The target was a carrier domain-containing protein from Actinomycetes.

Target sequence, possibly a single domain: MSDRKTQADIEDDLRKVIAEIFPHQQVELTSATPLFNGGLSLNSTQMIELTLAFETFYDIELEPELLTTENFATLGSLSELLEELLDDEVSPV

Starting antibody Fv, numbered sequentially along each chain: VH: EVQLQQSGPELVKPGASVKISCKTSGYDITGYSIYWVKQSLGKSLEWIGGNLLRYGVTTYKQFFKGKATLTVDKSSSTAYMELRSLTSEDSAVYYCARGDHDLGEVMDFWGQGTSVTVSS VL: DIVMTQSQKFMSTSVGDRVSVTCKSSQNVNNYFAWYQQKPGQSPKALIYSATSRLSGVPDHFTGSGSGTDFTLTISNVQSADLAEYFCQQVYLLPYTFGGGTKLEIK

Predicted complex (target, then binder):
């Protein structure tokens, strides 16, 4: 069977990435945790930093059109986007 | 000692272009941002844009897209802002400033300013 | 873009007084907020980051307070050297906009 990451696996990965780049934040990270409107309360520059960090972690490059408030609203919505993108990277060709 | 040294005053005609330099010293620019700010006489500070070198990103306030071009020569530690198609509305003092990631991108060190005067 | 409003364009005070400069944002900026001082003929100087934290070398008679949309810079025991214009800035959402400034005159 393929080693597909689930949304829950990706949420765990992002918790590790966030802990590494923002080591002083104390917010509990659940699927519903907002990334910048409450929750982590990140600013624009920190959202850029998070994006670069997970692009490095997964060895992907996020299309600019996907950098939307909907996709980056919560840990869960970002993980769902990444789950979809990582499924596309597993090609049977 | 962190320093940002800007190029000297510019007196130019309408329609011309000008390129302002901002030479940095005393730190590694690749971990910081360089922002540009406009201040017209007797008016507020206006954020133009910046090179976020830590992230390899260049960003502009929408009004300044097409007016300003922001570049960095890493080998000389020098940032540049080119202003094109100058009009009297572009007459101002222009500042470069360092944005510090650890301070949330607050501009902790500023250049001395470059006066640009567009004569009619 | 987030609009930063300093409704007091000009303020006059005396040495030894306590003065408060206010700034309002058009939306919540959490604590991603800074204060700058610009003395006549000089470049701006950062005073406060994260709404309440003083930068290194900033005198302790400057105090930042507030969060969200309402912010205050309090200058206690005003000194003649505090003659300057004070600008607020949000650093929450790009573009990182400034307030219109407040000119403080010392009588």
């Amino acid at each position: 069977m393929s080693d597909r990451k689930t949304q829950a696996d990706i949420e765990d990965d992002l918790r590790k990435v966030i802990a590494e780049i923002f080591p002083h934040q104390q917010v509990e990270l659940t699927s519903a945790t907002p990334l910048f409107n409450g929750g982590l309360s990140l600013n624009s520059t920190q959202m850029i930093e998070l994006t670069l960090a997970f692009e490095t972690f997964y060895d992907i490059e996020l299309e600019p059109e996907l950098l939307t408030t909907e996709n980056f609203a919560t840990l869960g919505s970002l993980s769902e986007l990444l789950e979809e993108l990582l499924d596309d990277e597993v090609s049977p060709v | 000692e962190v320093q940002l040294q800007q190029s000297g005053p510019e007196l130019v005609k309408p329609g011309a272009s000008v390129k302002i330099s901002c030479k940095t010293s005393g730190y590694d620019i690749t971990g910081y941002s360089i922002y540009w700010v406009k201040q017209s006489l007797g008016k507020s500070l206006e954020w133009i844009g910046g090179n976020l070198l830590r992230y390899g990103v260049t960003t502009y306030k929408q009004f300044f897209k097409g007016k300003a071009t922001l570049t960095v020569d890493k080998s000389s530690s020098t940032a540049y802002m080119e202003l094109r198609s100058l009009t009297s509305e572009d007459s101002a003092v222009y500042y470069c400033a360092r944005g510090d990631h650890d301070l949330g991108e607050v501009m902790d060190f500023w250049g001395q300013g470059t006066s640009v005067t567009v004569s009619s | 873009d987030i609009v930063m409003t300093q409704s007091q364009k000009f303020m006059s005070t005396s040495v030894g007084d306590r003065v408060s400069v206010t700034c309002k944002s058009s939306q919540n900026v959490n604590n991603y907020f800074a204060w700058y001082q610009q003395k006549p003929g000089q470049s701006p100087k950062a005073l406060i980051y994260s709404a309440t934290s003083r930068l290194s070398g900033v005198p302790d008679h400057f105090t930042g307070s507030g969060s969200g949309t309402d912010f205050t810079l309090t200058i206690s025991n005003v000194q003649s050297a505090d003659l300057a214009e004070y600008f607020c800035q949000q650093v929450y959402l790009l573009p990182y906009t400034f307030g219109g400034g407040t000119k403080l005159e010392i009588k």

Every structure and binding outcome here was predicted by computation, not measured.

## Trial 1

With H:E105->D in heavy-chain CDR-H3 and L:L93->E in light-chain CDR-L3, predicted affinity fell sharply. H:E105 had rested against the target's T45, and L:L93 against its F36 (target residues carry no prefix). No reliable complex emerged, so the shorter acid, the new charge beside an aromatic ring, or both could have been responsible.

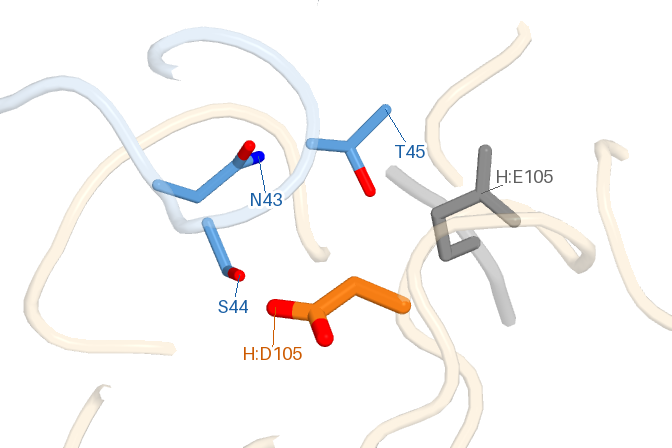
H:E105->D near target N43, S44 and T45, with the old side chain gray, the new one orange and target residues blue. In every panel, a dashed line is a polar contact in that particular model; the discussion ignores those that don't recur across predictions.

## Trial 2

The L:Y92->W and L:L93->I changes in CDR-L3 helped predicted binding. Tryptophan gave up F36 to lie along the target loop at S41, L42 and N43, keeping the backbone hydrogen bond with S44, while isoleucine touched both F36 and N43. Elsewhere, H:V57 gained I48, H:R54 lost its salt bridge to E49, and L:Y32 left S41. The new packing may have outweighed those losses, and the pair became the running best.

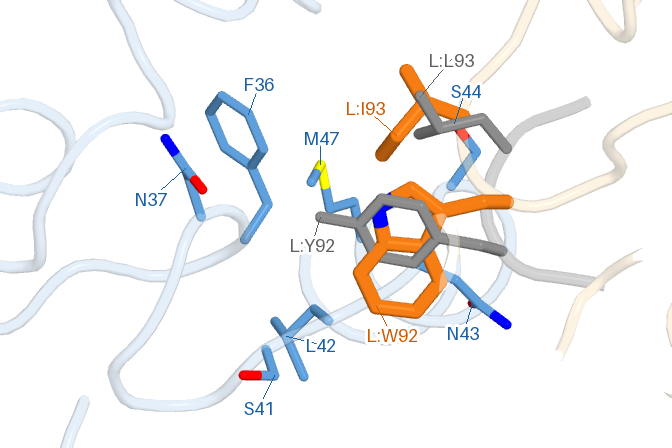
L:Y92->W and L:L93->I near target F36 and S41 through S44.

## Trial 3

Carrying L:Y32->I in CDR-L1 and L:L94->P in CDR-L3, the modelled complex appeared far less stable than the running best and had no dependable arrangement. L:Y32 had only grazed N43, but the backbone of L:L94 had hydrogen-bonded to S44. Proline, rigid and lacking an amide hydrogen, might have disrupted that bond.

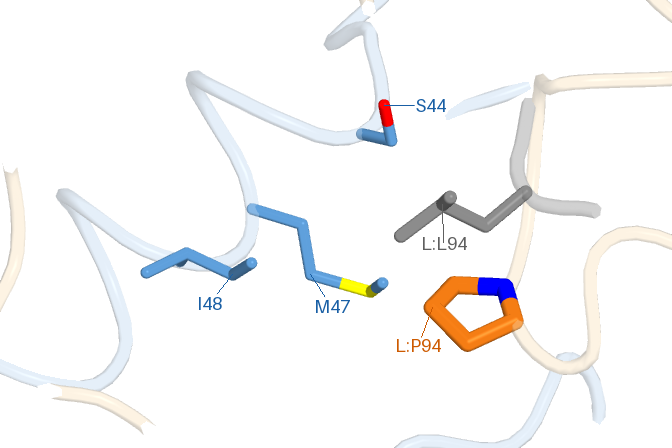
L:L94->P near target S44, M47 and I48.

## Trial 4

With L:Y32->D alone, predicted affinity rose. Where tyrosine had merely brushed N43, aspartate formed a hydrogen bond. A small acceptor probably suited the asparagine's amide better than a bulky ring did, and the mutation was carried forward.

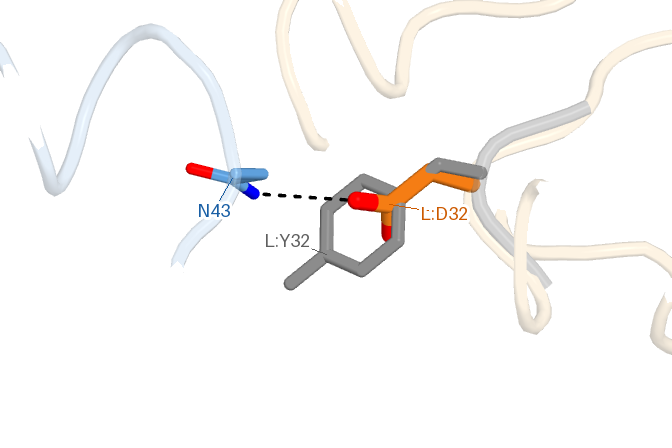
L:Y32->D beside target N43.

## Trial 5

The H:L52->Q change in CDR-H2, together with L:I93->V, hurt predicted binding. Glutamine skimmed T45 and I48 just as leucine had. The smaller valine lost N43 and only grazed S44, while H:E105 came away from T45. Neither mutation could be singled out as the cause.

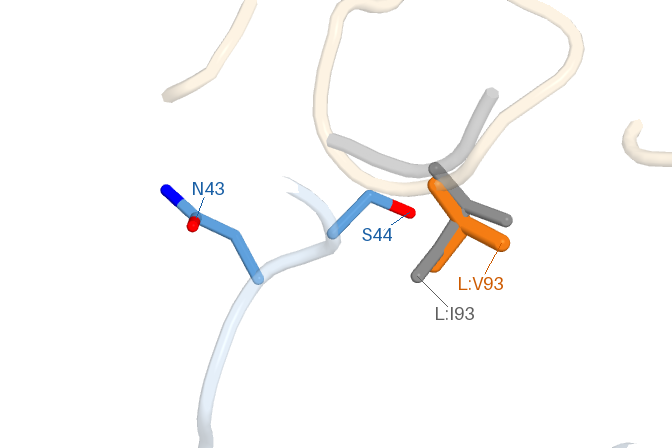
L:I93->V near target N43 and S44.

## Trial 6

Carrying H:L52->T, L:D32->Y, L:W92->N and L:I93->N, the modelled complex appeared much less stable than the running best, and the antibody could not be placed reliably. All three replaced light-chain residues had engaged N43, so changing them together plausibly loosened the hold on that loop.

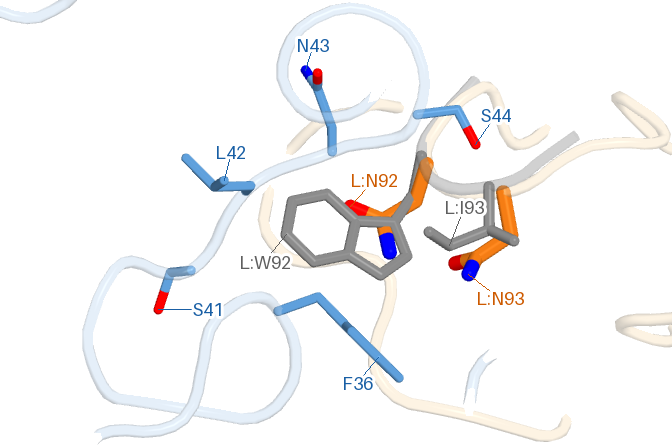
L:W92->N and L:I93->N laid onto the earlier pose, near target F36 and S41 through S44.

## Trial 7

When the binder carried H:L52->N and H:E105->H, its predicted affinity dropped steeply. Leucine had lightly touched T45 and I48 on the target helix, and glutamate had leaned against T45. A histidine ring may have fitted poorly there, but no trustworthy structure emerged to show it.

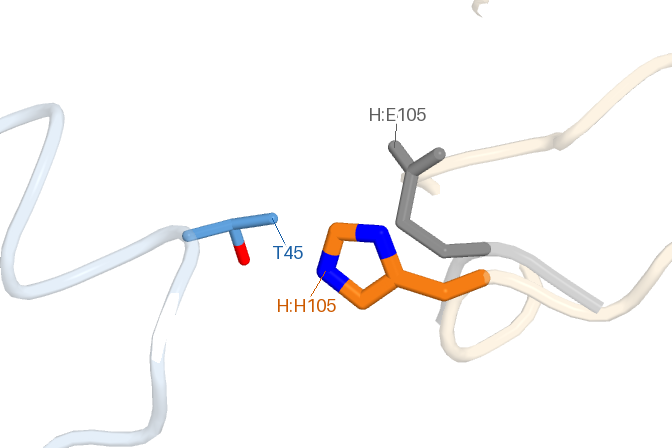
H:E105->H laid onto the earlier pose, beside target T45.

## Trial 8

The L:W92->Y change was neutral for predicted binding. Tyrosine preserved the contacts from S41 through S44 and added hydrogen bonds to the backbones of N37 and L42, without evident benefit. Either aromatic side chain seemed able to cover this loop, and the running best kept tryptophan.

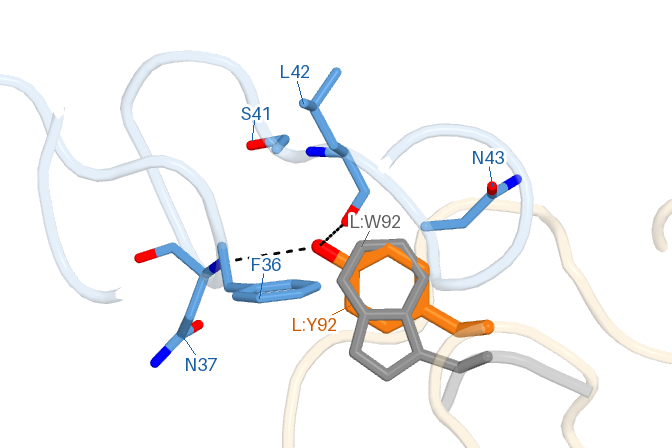
L:W92->Y near target F36, N37 and S41 through N43.

## Trial 9

Carrying L:W92->R and L:Y96->L in CDR-L3, the modelled complex appeared far less stable than the running best. Arginine hydrogen-bonded to the backbones of F36 and S41 but no longer lay against S41 and L42. Leucine lost tyrosine's faint touch on S44 and T45. Meanwhile, L:D32 lost its bond to N43, and L:I93 shifted from N43 to F36. The new polar contacts apparently could not compensate.

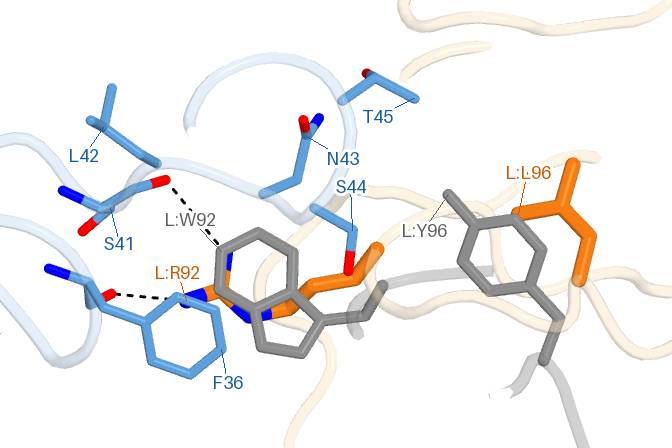
L:W92->R and L:Y96->L near target F36 and S41 through T45.

## Trial 10

With H:Y55->L, H:E105->G, L:L94->G and L:Y96->Q, predicted affinity plunged, leaving no credible binding geometry. H:Y55 in CDR-H2 had spanned T45, I48, E49 and L52 on the target helix and hydrogen-bonded to E49. The other three had touched S44 or T45. Shrinking all four probably removed too much contact surface.

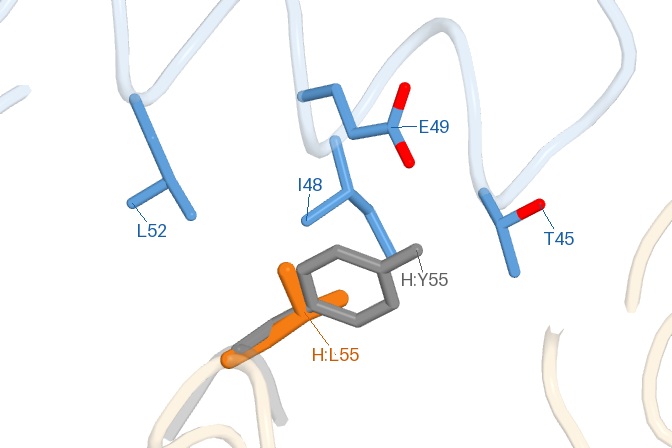
H:Y55->L laid onto the earlier pose, near target T45, I48, E49 and L52.

## Trial 11

The H:Y55->F, L:D32->G, L:I93->F and L:Y96->W changes hurt predicted binding. H:F55 lost T45 and the hydrogen bond to E49, and glycine lost the bond to N43. L:F93 traded N43 for F36, while L:W96 settled against S44 and T45. The added aromatic packing seemingly did not repay the missing hydrogen bonds.

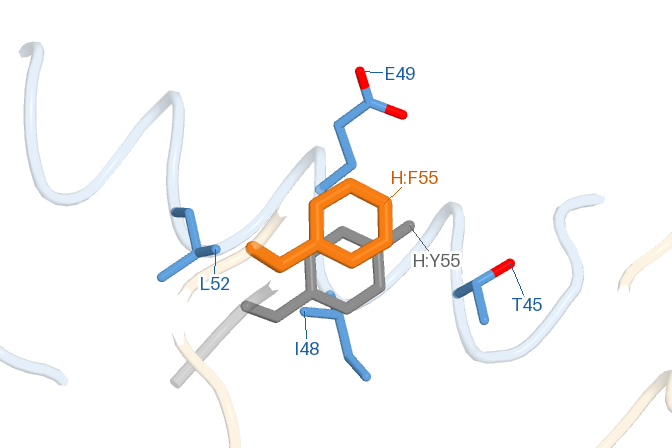
H:Y55->F near target T45, I48, E49 and L52.

## Trial 12

Carrying H:R54->Y, H:H101->N, L:D32->V and L:L94->V, the modelled complex appeared much less stable than the running best, with its arrangement unresolved. H:R54 had made no lasting contact, and H:H101 in CDR-H3 had only brushed E49. Valine could not reproduce the side-chain bond from L:D32 to N43, and might have fitted S44 less well than L:L94, though the individual effects remained unknown.

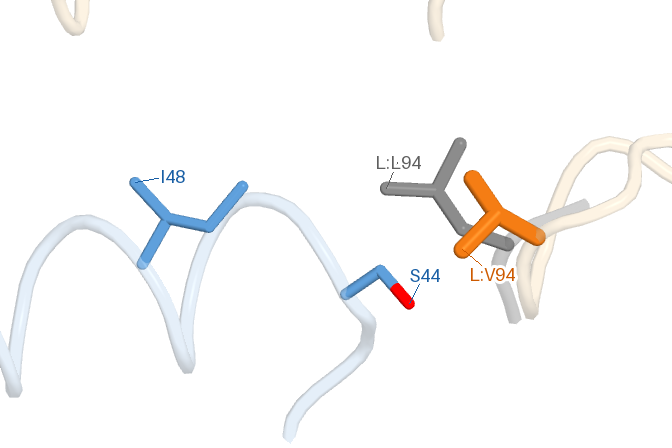
L:L94->V laid onto the earlier pose, near target S44 and I48.

## Trial 13

With L:L94->F, predicted affinity held steady. Phenylalanine retained the packing and backbone hydrogen bond at S44 and also reached I48. There was evidently room for a larger hydrophobic group, but the running best stayed unchanged.

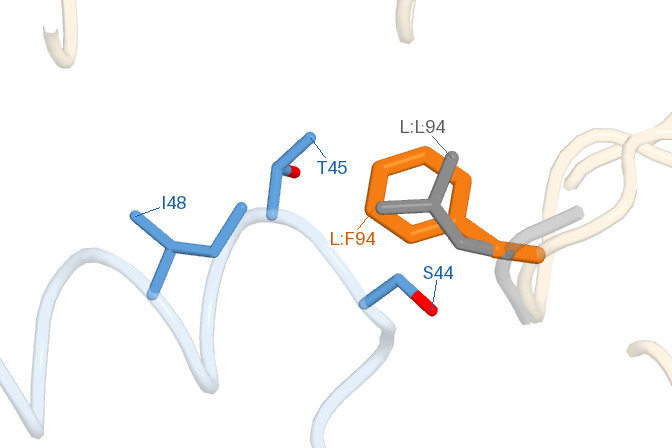
L:L94->F near target S44, T45 and I48.

## Trial 14

The H:Y55->R and L:I93->L changes hurt predicted binding badly. Both H:R55 and H:R54 formed salt bridges with E49, but H:R55 lost T45, and leucine left N43 for a slight touch on S44. Charge pairing may have been a poor substitute for a ring on this partly hydrophobic helix face.

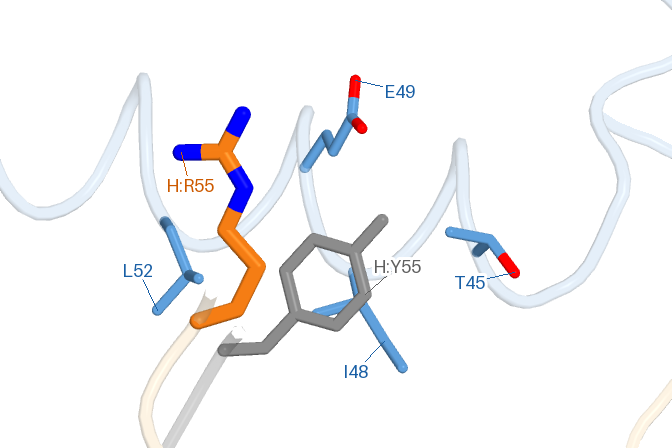
H:Y55->R near target T45, I48, E49 and L52.

## Trial 15

Carrying H:R54->D in CDR-H2, the modelled complex appeared less stable than the running best. Neither residue touched the target consistently, so contacts did not explain the result. Longer-range repulsion between aspartate and E49 was one possibility.

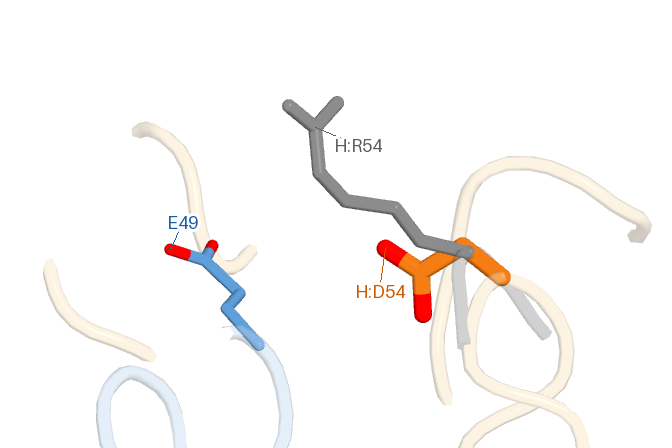
H:R54->D near target E49.

## Trial 16

When the binder carried L:I93->Q, its predicted affinity stayed about level. Glutamine gave up the packing against N43 and barely reached S44, suggesting that this packing was dispensable. The running best retained isoleucine.

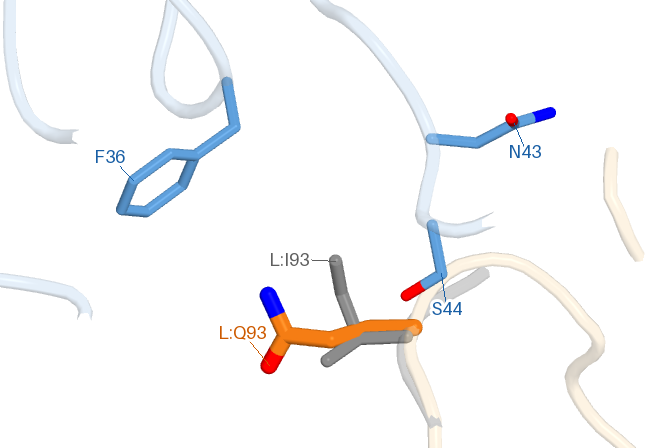
L:I93->Q near target F36, N43 and S44.

## Trial 17

The H:Y55->F change, now on its own, hurt predicted binding. The ring still covered the target's T45, I48, E49 and L52, but the hydrogen bond to E49 was gone. Since only the hydroxyl had been removed, that bond probably mattered in its own right.

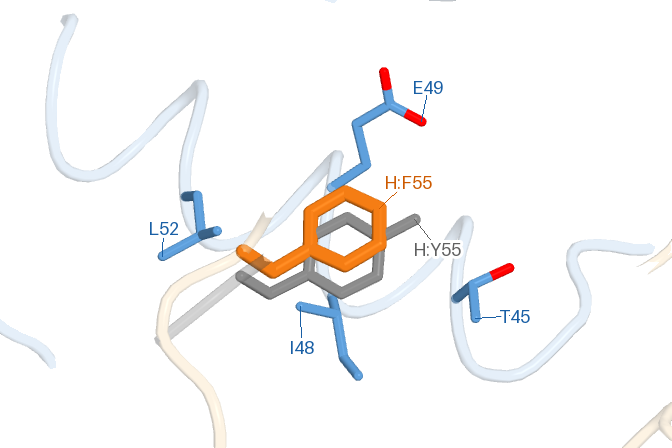
H:Y55->F beside target T45, I48, E49 and L52.

## Trial 18

Carrying L:N31->G, L:W92->Y, L:I93->L and L:L94->F, the modelled complex appeared more stable than the running best, and all four mutations were kept. L:Y92 gave up S41 but hydrogen-bonded to the backbones of N37 and L42. L:L93 stayed against N43, and L:F94 added I48. In CDR-L1, position L:31 made no lasting contact before or after, yet L:Q27 gained a hydrogen bond to N37. The tyrosine and phenylalanine had each been neutral alone, so the gain may have come from the other mutations or from the combination.

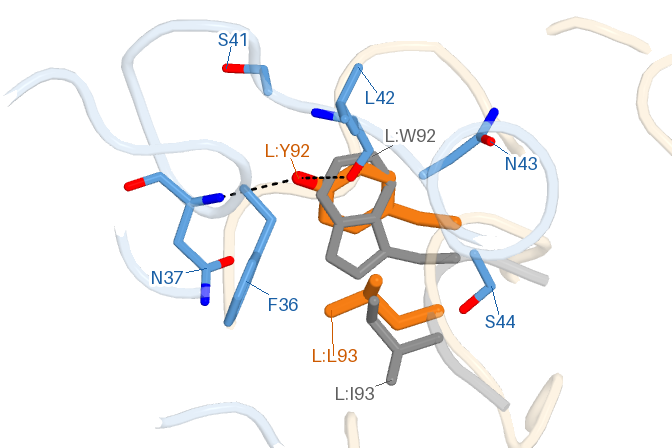
L:W92->Y and L:I93->L near target F36, N37 and S41 through S44.

## What the predictions favored

The overall best came from trial 18 and was predicted to bind far better than the start. It differed only by L:N31->G, L:Y32->D and L:L94->F, since L:Y92 and L:L93 had been restored.

Final design: VH: EVQLQQSGPELVKPGASVKISCKTSGYDITGYSIYWVKQSLGKSLEWIGGNLLRYGVTTYKQFFKGKATLTVDKSSSTAYMELRSLTSEDSAVYYCARGDHDLGEVMDFWGQGTSVTVSS VL: DIVMTQSQKFMSTSVGDRVSVTCKSSQNVNGDFAWYQQKPGQSPKALIYSATSRLSGVPDHFTGSGSGTDFTLTISNVQSADLAEYFCQQVYLFPYTFGGGTKLEIK

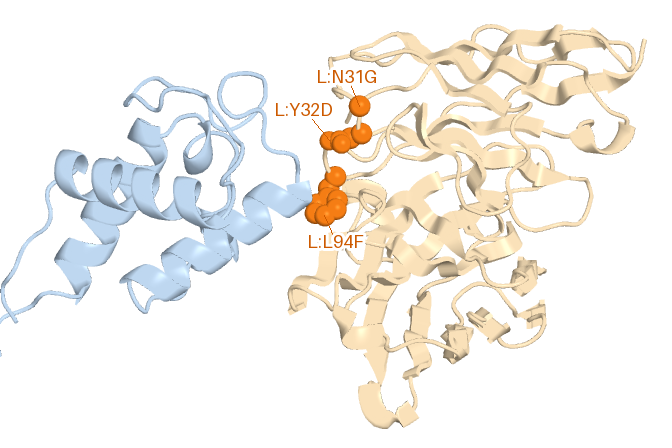
The whole final complex, with the target pale blue, the binder pale orange and side chains that differ from the start as orange spheres.

On the target helix, the predictions favored tyrosine at H:55, with its ring across T45, I48 and L52 and its hydroxyl bonded to E49. H:V57 against I48 and H:E105 against T45 supported it. At L:94, they accepted leucine or phenylalanine, with the backbone bonded to S44.

On the neighboring loop, they favored a small acceptor, aspartate, at L:32 for N43. They also favored tyrosine or tryptophan at L:92, covering L42 and N43 while pairing backbones with S44. Position L:93 was more permissive, accommodating leucine, isoleucine or glutamine.

The clearest things to avoid were removing the H:Y55 hydroxyl and placing aspartate at H:54. Replacing H:E105 or H:L52, losing the ring at L:92, and putting proline or a smaller residue at L:94 also fared poorly, though only ever alongside other mutations. Extra contacts alone did not ensure better predicted binding, and the favored designs kept both their aromatic packing and their hydrogen bonds to N43, S44 and E49.